Engineer: The target is a BFN domain-containing protein from Corynebacterium, or possibly one domain of it.

Target sequence: MTPIHLLGVFPIGPENFMCALFEWEESSRYLPVWLPPIEGALLAARLEDWAPRRPGVHDVLADVIDQTSAEVNAIELSSYHEGVFVATLTLDNGAEIDMRTSDALLLGLVMDVQIEADETVLQHASIHINGRDAAEYFGIEIEDNSDVDEIPPETLDTDGLDAAAFEAFMRELGVDAADFPDMGEDDPDTGPKPSS

Starting minibinder, 83 residues: MSAEERRRELRAKGAINLSKAIKLLERLFETGTLEERQMIFTDLSLIRYVLDNINKFSDEEFKENMKEVYRRLQAIMEKIARR

In silico complex, binder last:
């Protein structure tokens, strides 16, 4: 369980989907969390100290926790699978409450609770961001000592990715077909084979 | 063909496949669901990293990175196909 720090909420891409970007302070990596437009906008507003004139649902939830003599032990991004985060609120009475990611992040801001992430979430969903992309997409400055001298290869062919060709390349590398889900359609001689 | 020529040929083929994967994922990102955009953004970061460093990896690192890229591409394509 590792603390992460929300740097900001950024509109990237075409449909007003928002990226909440977290810093993993003990590393040079970041955790991007994509949010729908309404939830992302609300998170951005709360991050800048906006509050509704009348209490919203996250303010009411915070009040319920406080007025029932519970305390928050943790708000955690506890698992990640195929684009879906699972968020968990843990109370000092032992309750563990499943939450949508956006609601967990909002509750954390309202209650001033540091968000945490499980190490497996960070392993699977965190990214490295080079200095150019950091400045361009997120308006943040990172010291970039990366190997940008590795120029993209001369592939100018923009034809679509051919799954059969990519699979054939993987076999040329010596990758065992058994390491991958269903790789063939009607190629009957691709049965499992020992690699040694 | 020498072992060094074979090594360079495999890295060039890998780079071609990675470049095509980037183009595909950039297009899918534009129409992706929230979950798909989450996966694609993370996958693009990995693929760009592998491509940028493709000639610096040992042969074993190169193989392992290409395996991970391929696995992730299959996962996102399966998710999209199930829509």
């Amino acid at each position: 369980m590792t603390p992460i720090h929300l740097l900001g909420v950024f509109p990237i891409g075409p449909e007003n989907f928002m990226c909440a970007l977290f810093e993993w302070e003990e590393s040079s990596r970041y955790l991007p969390v994509w949010l729908p437009p309404i939830e992302g906008a609300l998170l951005a507003a709360r991050l800048e100290d906006w509050a509704p004139r009348r209490p919203g649902v996250h303010d009411v939830l915070a009040d319920v926790i406080d007025q029932t003599s519970a305390e928050v032990n943790a708000i955690e991004l506890s698992s990640y699978h195929e684009g879906v985060f699972v968020a968990t609120l843990t109370l000092d009475n032992g309750a563990e409450i499943d939450m949508r990611t956006s609601d967990a992040l909002l509750l954390g801001l309202v209650m001033d609770v540091q968000i945490e992430a499980d190490e497996t979430v960070l392993q699977h969903a965190s990214i490295h961001i080079n200095g150019r992309d950091a400045a361009e997409y997120f308006g943040i400055e990172i010291e970039d000592n990366s190997d940008v001298d590795e120029i993209p290869p001369e592939t100018l062919d923009t034809d679509g990715l051919d799954a059969a060709a990519f699979e054939a390349f993987m076999r040329e590398l010596g990758v065992d077909a058994a390491d991958f889900p269903d790789m063939g359609e009607d190629d009957p001689d691709t049965g499992p084979k020992p690699s040694s | 063909m020498s072992a060094e020529e074979r090594r360079r040929e495999l890295r060039a083929k890998g780079a071609i496949n990675l470049s095509k994967a980037i183009k595909l994922l950039e297009r899918l990102f534009e129409t992706g669901t929230l979950e798909e955009r989450q996966m694609i953004f993370t996958d693009l970061s990995l693929i760009r990293y592998v491509l940028d460093n493709i000639n610096k990896f040992s042969d074993e690192e190169f193989k392992e990175n290409m395996k991970e890229v391929y696995r992730r591409l299959q996962a996102i394509m399966e998710k999209i196909a199930r829509r």

What is the site like?

Analyst: It spans strands around target Trp34, a loop around Ile127 and a helical stretch around Phe166. All structures here are computed, and each mutation's effect is inferred from how a prediction model scores the interface, not measured.

Engineer: With the starting design as the baseline, what does F29Y do in the binder's first helix?

Analyst: It is predicted to weaken binding greatly. Phe29 rests against target Pro14 and Trp34, whereas the tyrosine variant cannot be placed reliably. The added hydroxyl may be unwelcome in these largely nonpolar surroundings.

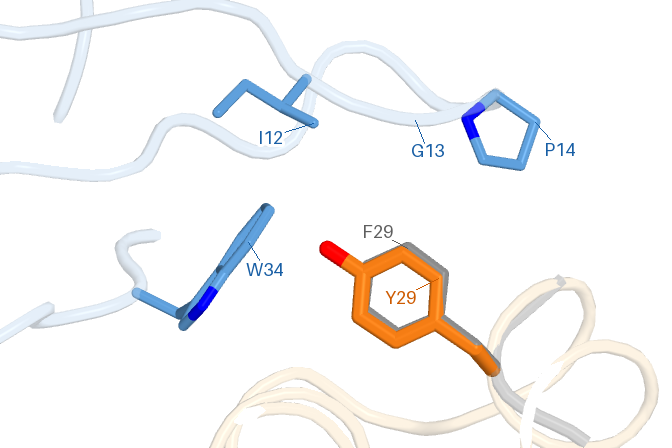
F29Y overlaid on the baseline pose, with the old side chain gray, the new one orange, and target residues, including Pro14 and Trp34, blue. Dashes in these pictures mark polar contacts in a single prediction; the description keeps to bonds found in a majority of the models.

Engineer: And E35L, in the second helix?

Analyst: It is far inferior by the score. Glu35 lies against target Gly83 and Val84, but leucine finds no lasting partner. The binder shifts, and its Lys79 loses a hydrogen bond to the backbone of target Glu82.

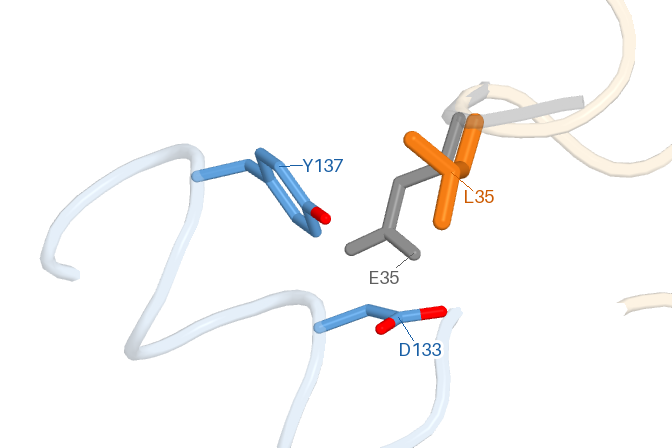
E35L with the old binder overlaid on the new pose, near target Asp133 and Tyr137.

Engineer: What about F41V, in the same helix?

Analyst: Predicted binding diminishes sharply. Phe41 touches target Pro32, Trp34, Ile127 and Phe138. Valine is probably too short to span this hydrophobic patch, and no dependable pose emerges.

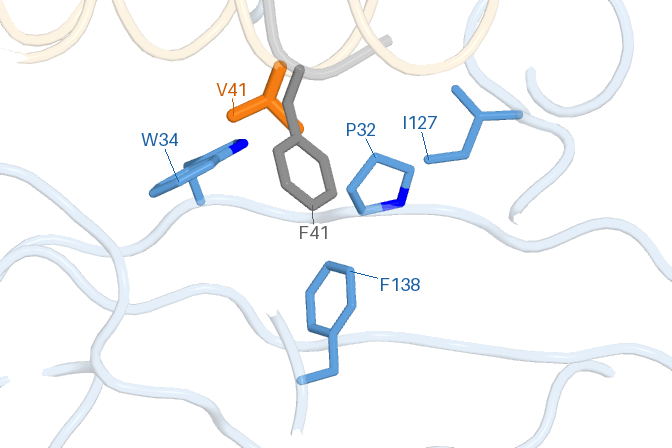
F41V beside target Pro32, Trp34, Ile127 and Phe138.

Engineer: How does N65L fare in the third helix?

Analyst: It is predicted to strengthen binding and joins the baseline. Neither side chain keeps a contact with the target, though binder Asp52 and Tyr70 gain hydrogen bonds to target Asn130 and Glu167, respectively. Leucine favors helices more than asparagine does, so it may help indirectly by steadying the binder.

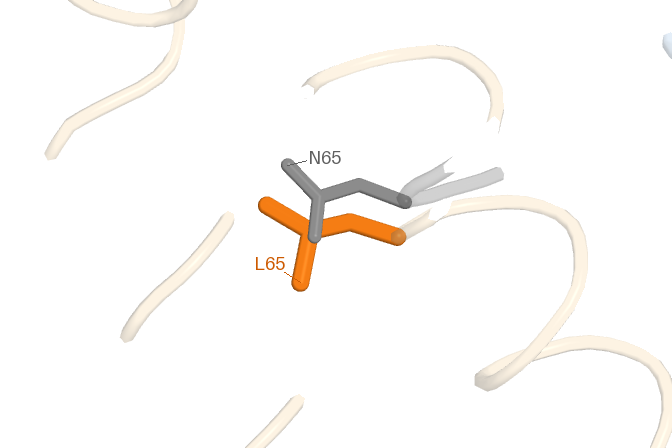
N65L, with no target residue close enough to draw.

Engineer: What happens with K67W, two residues along?

Analyst: It is predicted to be very harmful. Lys67 lies along target Met170, Val175 and Phe180 and forms a salt bridge with Asp179. Tryptophan leaves the pose uncertain, perhaps because it trades a flexible, charged chain for a bulky neutral ring.

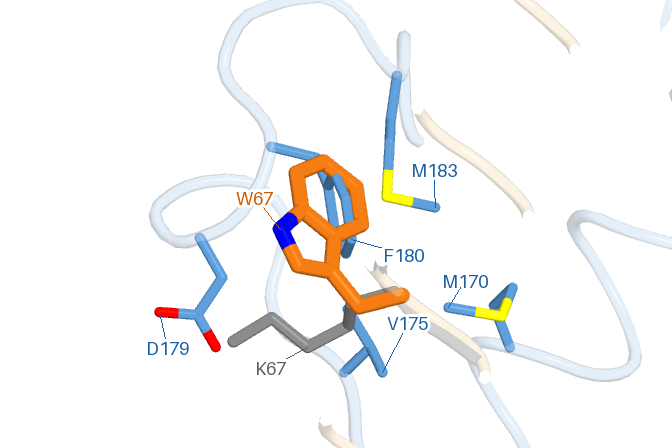
K67W overlaid on the baseline pose, near target Met170, Val175, Asp179 and Phe180.

Engineer: And F29S?

Analyst: Modelled binding weakens greatly. In this baseline Phe29 leans on target Trp34, and with serine the binder has no convincing placement. A small polar group presumably cannot replace that aromatic contact.

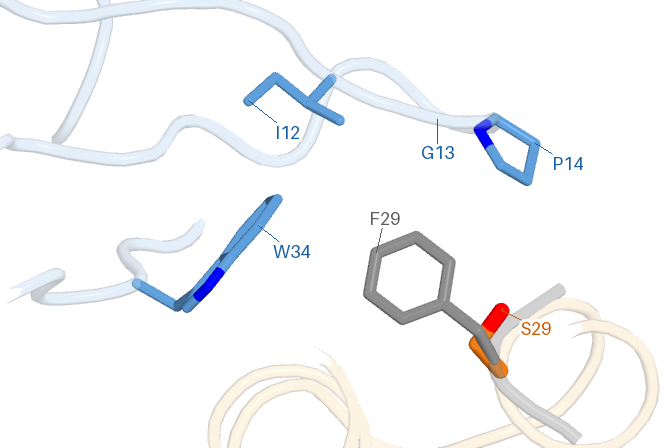
F29S overlaid on the baseline pose, near target Pro14 and Trp34.

Engineer: What does F29Y do now that Leu65 is present?

Analyst: It is again far inferior by the score, with no reliable pose to preserve the contact with target Trp34. Taken with serine, this suggests the position suits a ring without a polar group.

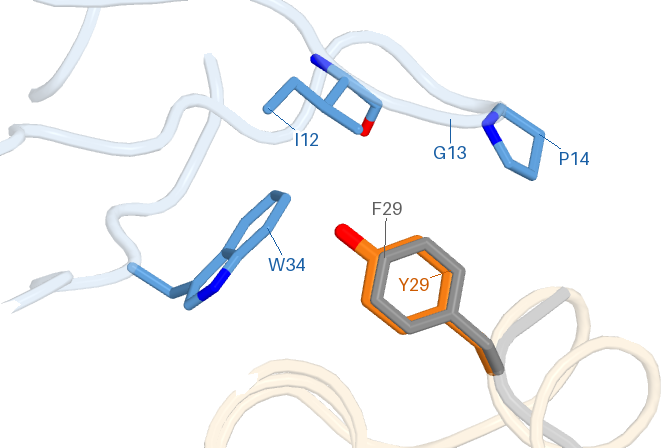
F29Y overlaid on the baseline pose, near target Ile12, Gly13, Pro14 and Trp34.

Engineer: How about F41S?

Analyst: It is predicted to diminish binding severely. Phe41 here nestles among target Ile12, Pro32, Trp34, Ile127 and Phe138, while the serine variant's placement is unresolved. Nonpolar valine also fares badly, so losing the large ring is the likely problem.

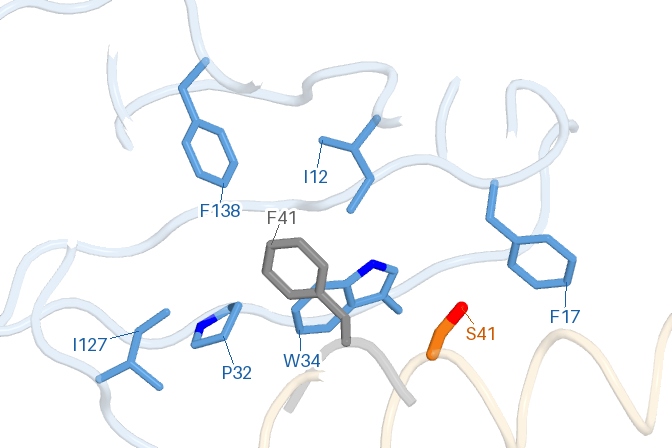
F41S among target Ile12, Pro32, Trp34, Ile127 and Phe138.

Engineer: What comes of L34M, early in the second helix?

Analyst: It is predicted to be harmless but no better, so Leu34 stays. Both side chains meet target Phe17, Trp34, Leu35 and Pro36, suggesting that either hydrophobic chain fits. Binder Lys67 and Arg71 lose touch with target Phe180 at no evident cost.

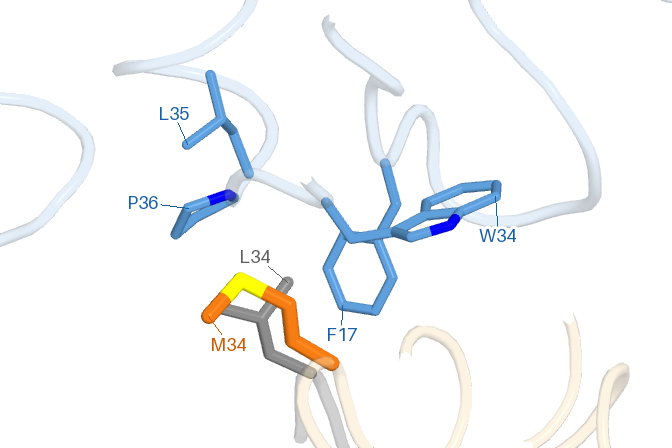
L34M beside target Phe17, Trp34, Leu35 and Pro36.

Engineer: And N53G, late in that helix?

Analyst: Binding is expected to weaken greatly. Asn53 only grazes target Ser146 and Asp147, so contacts do little to explain why the pose becomes uncertain. Glycine's flexibility may destabilize the helix.

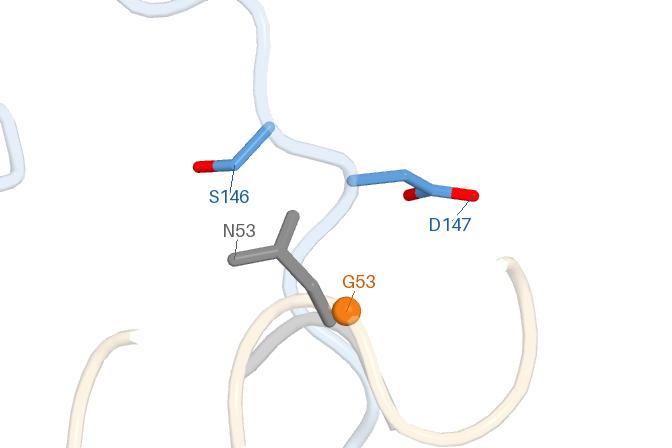
N53G overlaid on the baseline pose, near target Ser146 and Asp147.

Engineer: What does the trial of S45L show, midway along that helix?

Analyst: It is predicted to boost binding and is carried forward with N65L. Serine touches only target Ile127, while leucine also reaches Ile129, Asp133 and Phe138, probably burying more nonpolar surface.

Nearby, binder Phe41 trades target Pro32 for Tyr137, binder Thr42 picks up Pro32, and binder Leu46 meets Ile127. The gain comes despite binder Tyr70 and Lys79 losing their hydrogen bonds to the target.

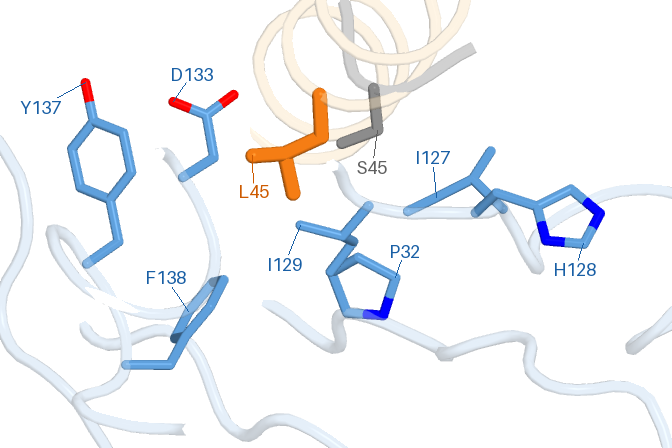
S45L among target Ile127, Ile129, Asp133 and Phe138.

Engineer: How does S19Y fare in the first helix?

Analyst: It is superior by the score and enters the baseline. Serine merely brushes target Leu156, whereas tyrosine lies against both Ile151 and Leu156, plausibly because its ring bridges the gap. The hydrogen bonds from binder Tyr70 and Lys79 return. Binder Arg72 loses a hydrogen bond to the backbone of target Ser126, but also escapes the like charge of target Arg29.

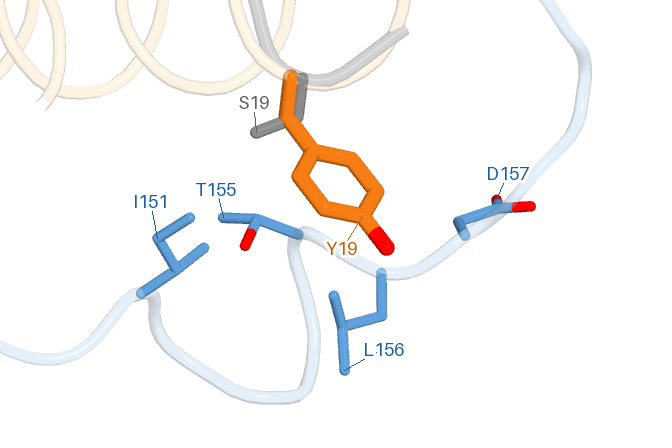
S19Y beside target Ile151, Thr155, Leu156 and Asp157.

Engineer: What about M66L, in the third helix?

Analyst: Predicted binding is about unchanged, and Met66 stays. Both residues contact target Phe166, Phe169, Met170 and Leu173, so this hydrophobic face seems to accept either. Elsewhere, contacts are both gained and lost.

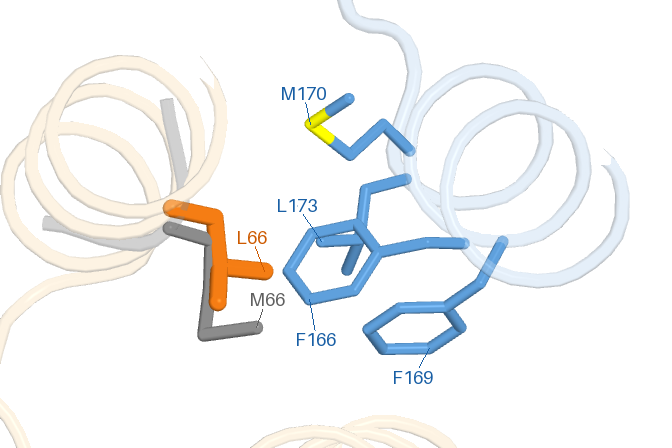
M66L facing target Phe166, Phe169, Met170 and Leu173.

Engineer: And N17H, in the first helix?

Analyst: It is predicted to be neutral and is not kept. Asparagine touches target Phe166, and histidine adds Ala165 and Phe169. Among other shifts, binder Lys20 loses target Leu161. A wider footprint need not improve the prediction.

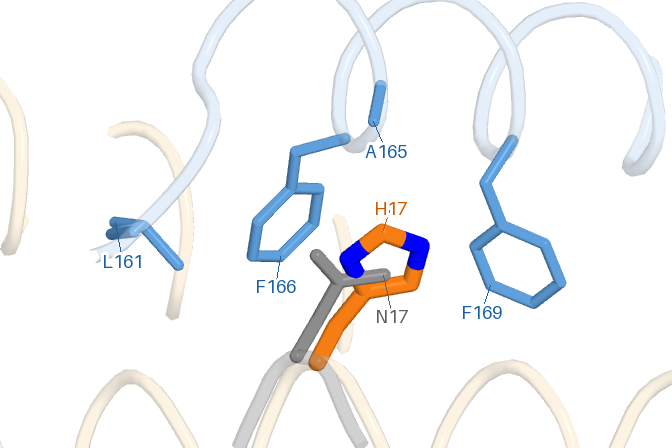
N17H near target Leu161, Ala165, Phe166 and Phe169.

Engineer: What does K56H do, late in the second helix?

Analyst: It is roughly level by the score, so the baseline stands. Lysine skims target Asn145 and Ser146, while histidine hydrogen-bonds to the Asn145 backbone and to Asp147. Those bonds may do little more than replace bonds to water.

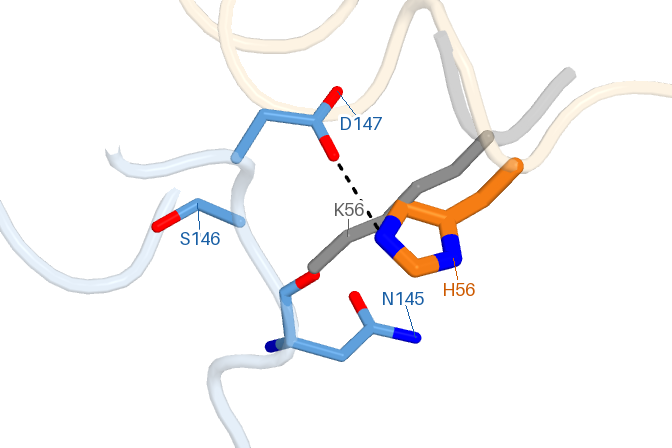
K56H near target Asn145, Ser146 and Asp147.

Engineer: Which design ranks highest overall?

Analyst: N65L/S45L/S19Y, which is predicted to bind far more strongly than the start.

Its sequence: MSAEERRRELRAKGAINLYKAIKLLERLFETGTLEERQMIFTDLLLIRYVLDNINKFSDEEFKELMKEVYRRLQAIMEKIARR

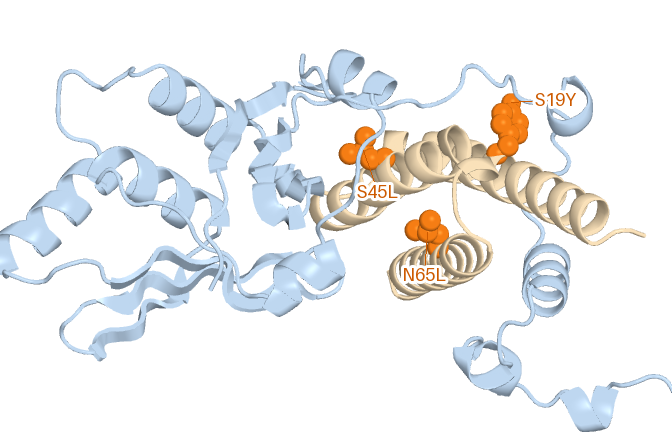
The whole final complex, with the target pale blue, the binder pale orange and the N65L/S45L/S19Y side chains as orange spheres.

Engineer: So what does this target want from a binder?

Analyst: The predictions favor phenylalanine at binder positions 29 and 41, around target Trp34, with leucine at 45 against target Ile127 and Phe138, and tyrosine at 19 against target Ile151 and Leu156. Leucine or methionine serves at 34 and 66, and leucine is favored at 65 without a steady target contact.

They also favor keeping binder Glu35 beside target Gly83 and Val84, and binder Lys67 paired with target Asp179. Binder Gln38 hydrogen-bonds to the target backbone at Pro32 and Trp34, though no trial tests it.

They disfavor tyrosine or serine at 29, small side chains at 41, leucine at 35, tryptophan at 67 and glycine within the helix at 53.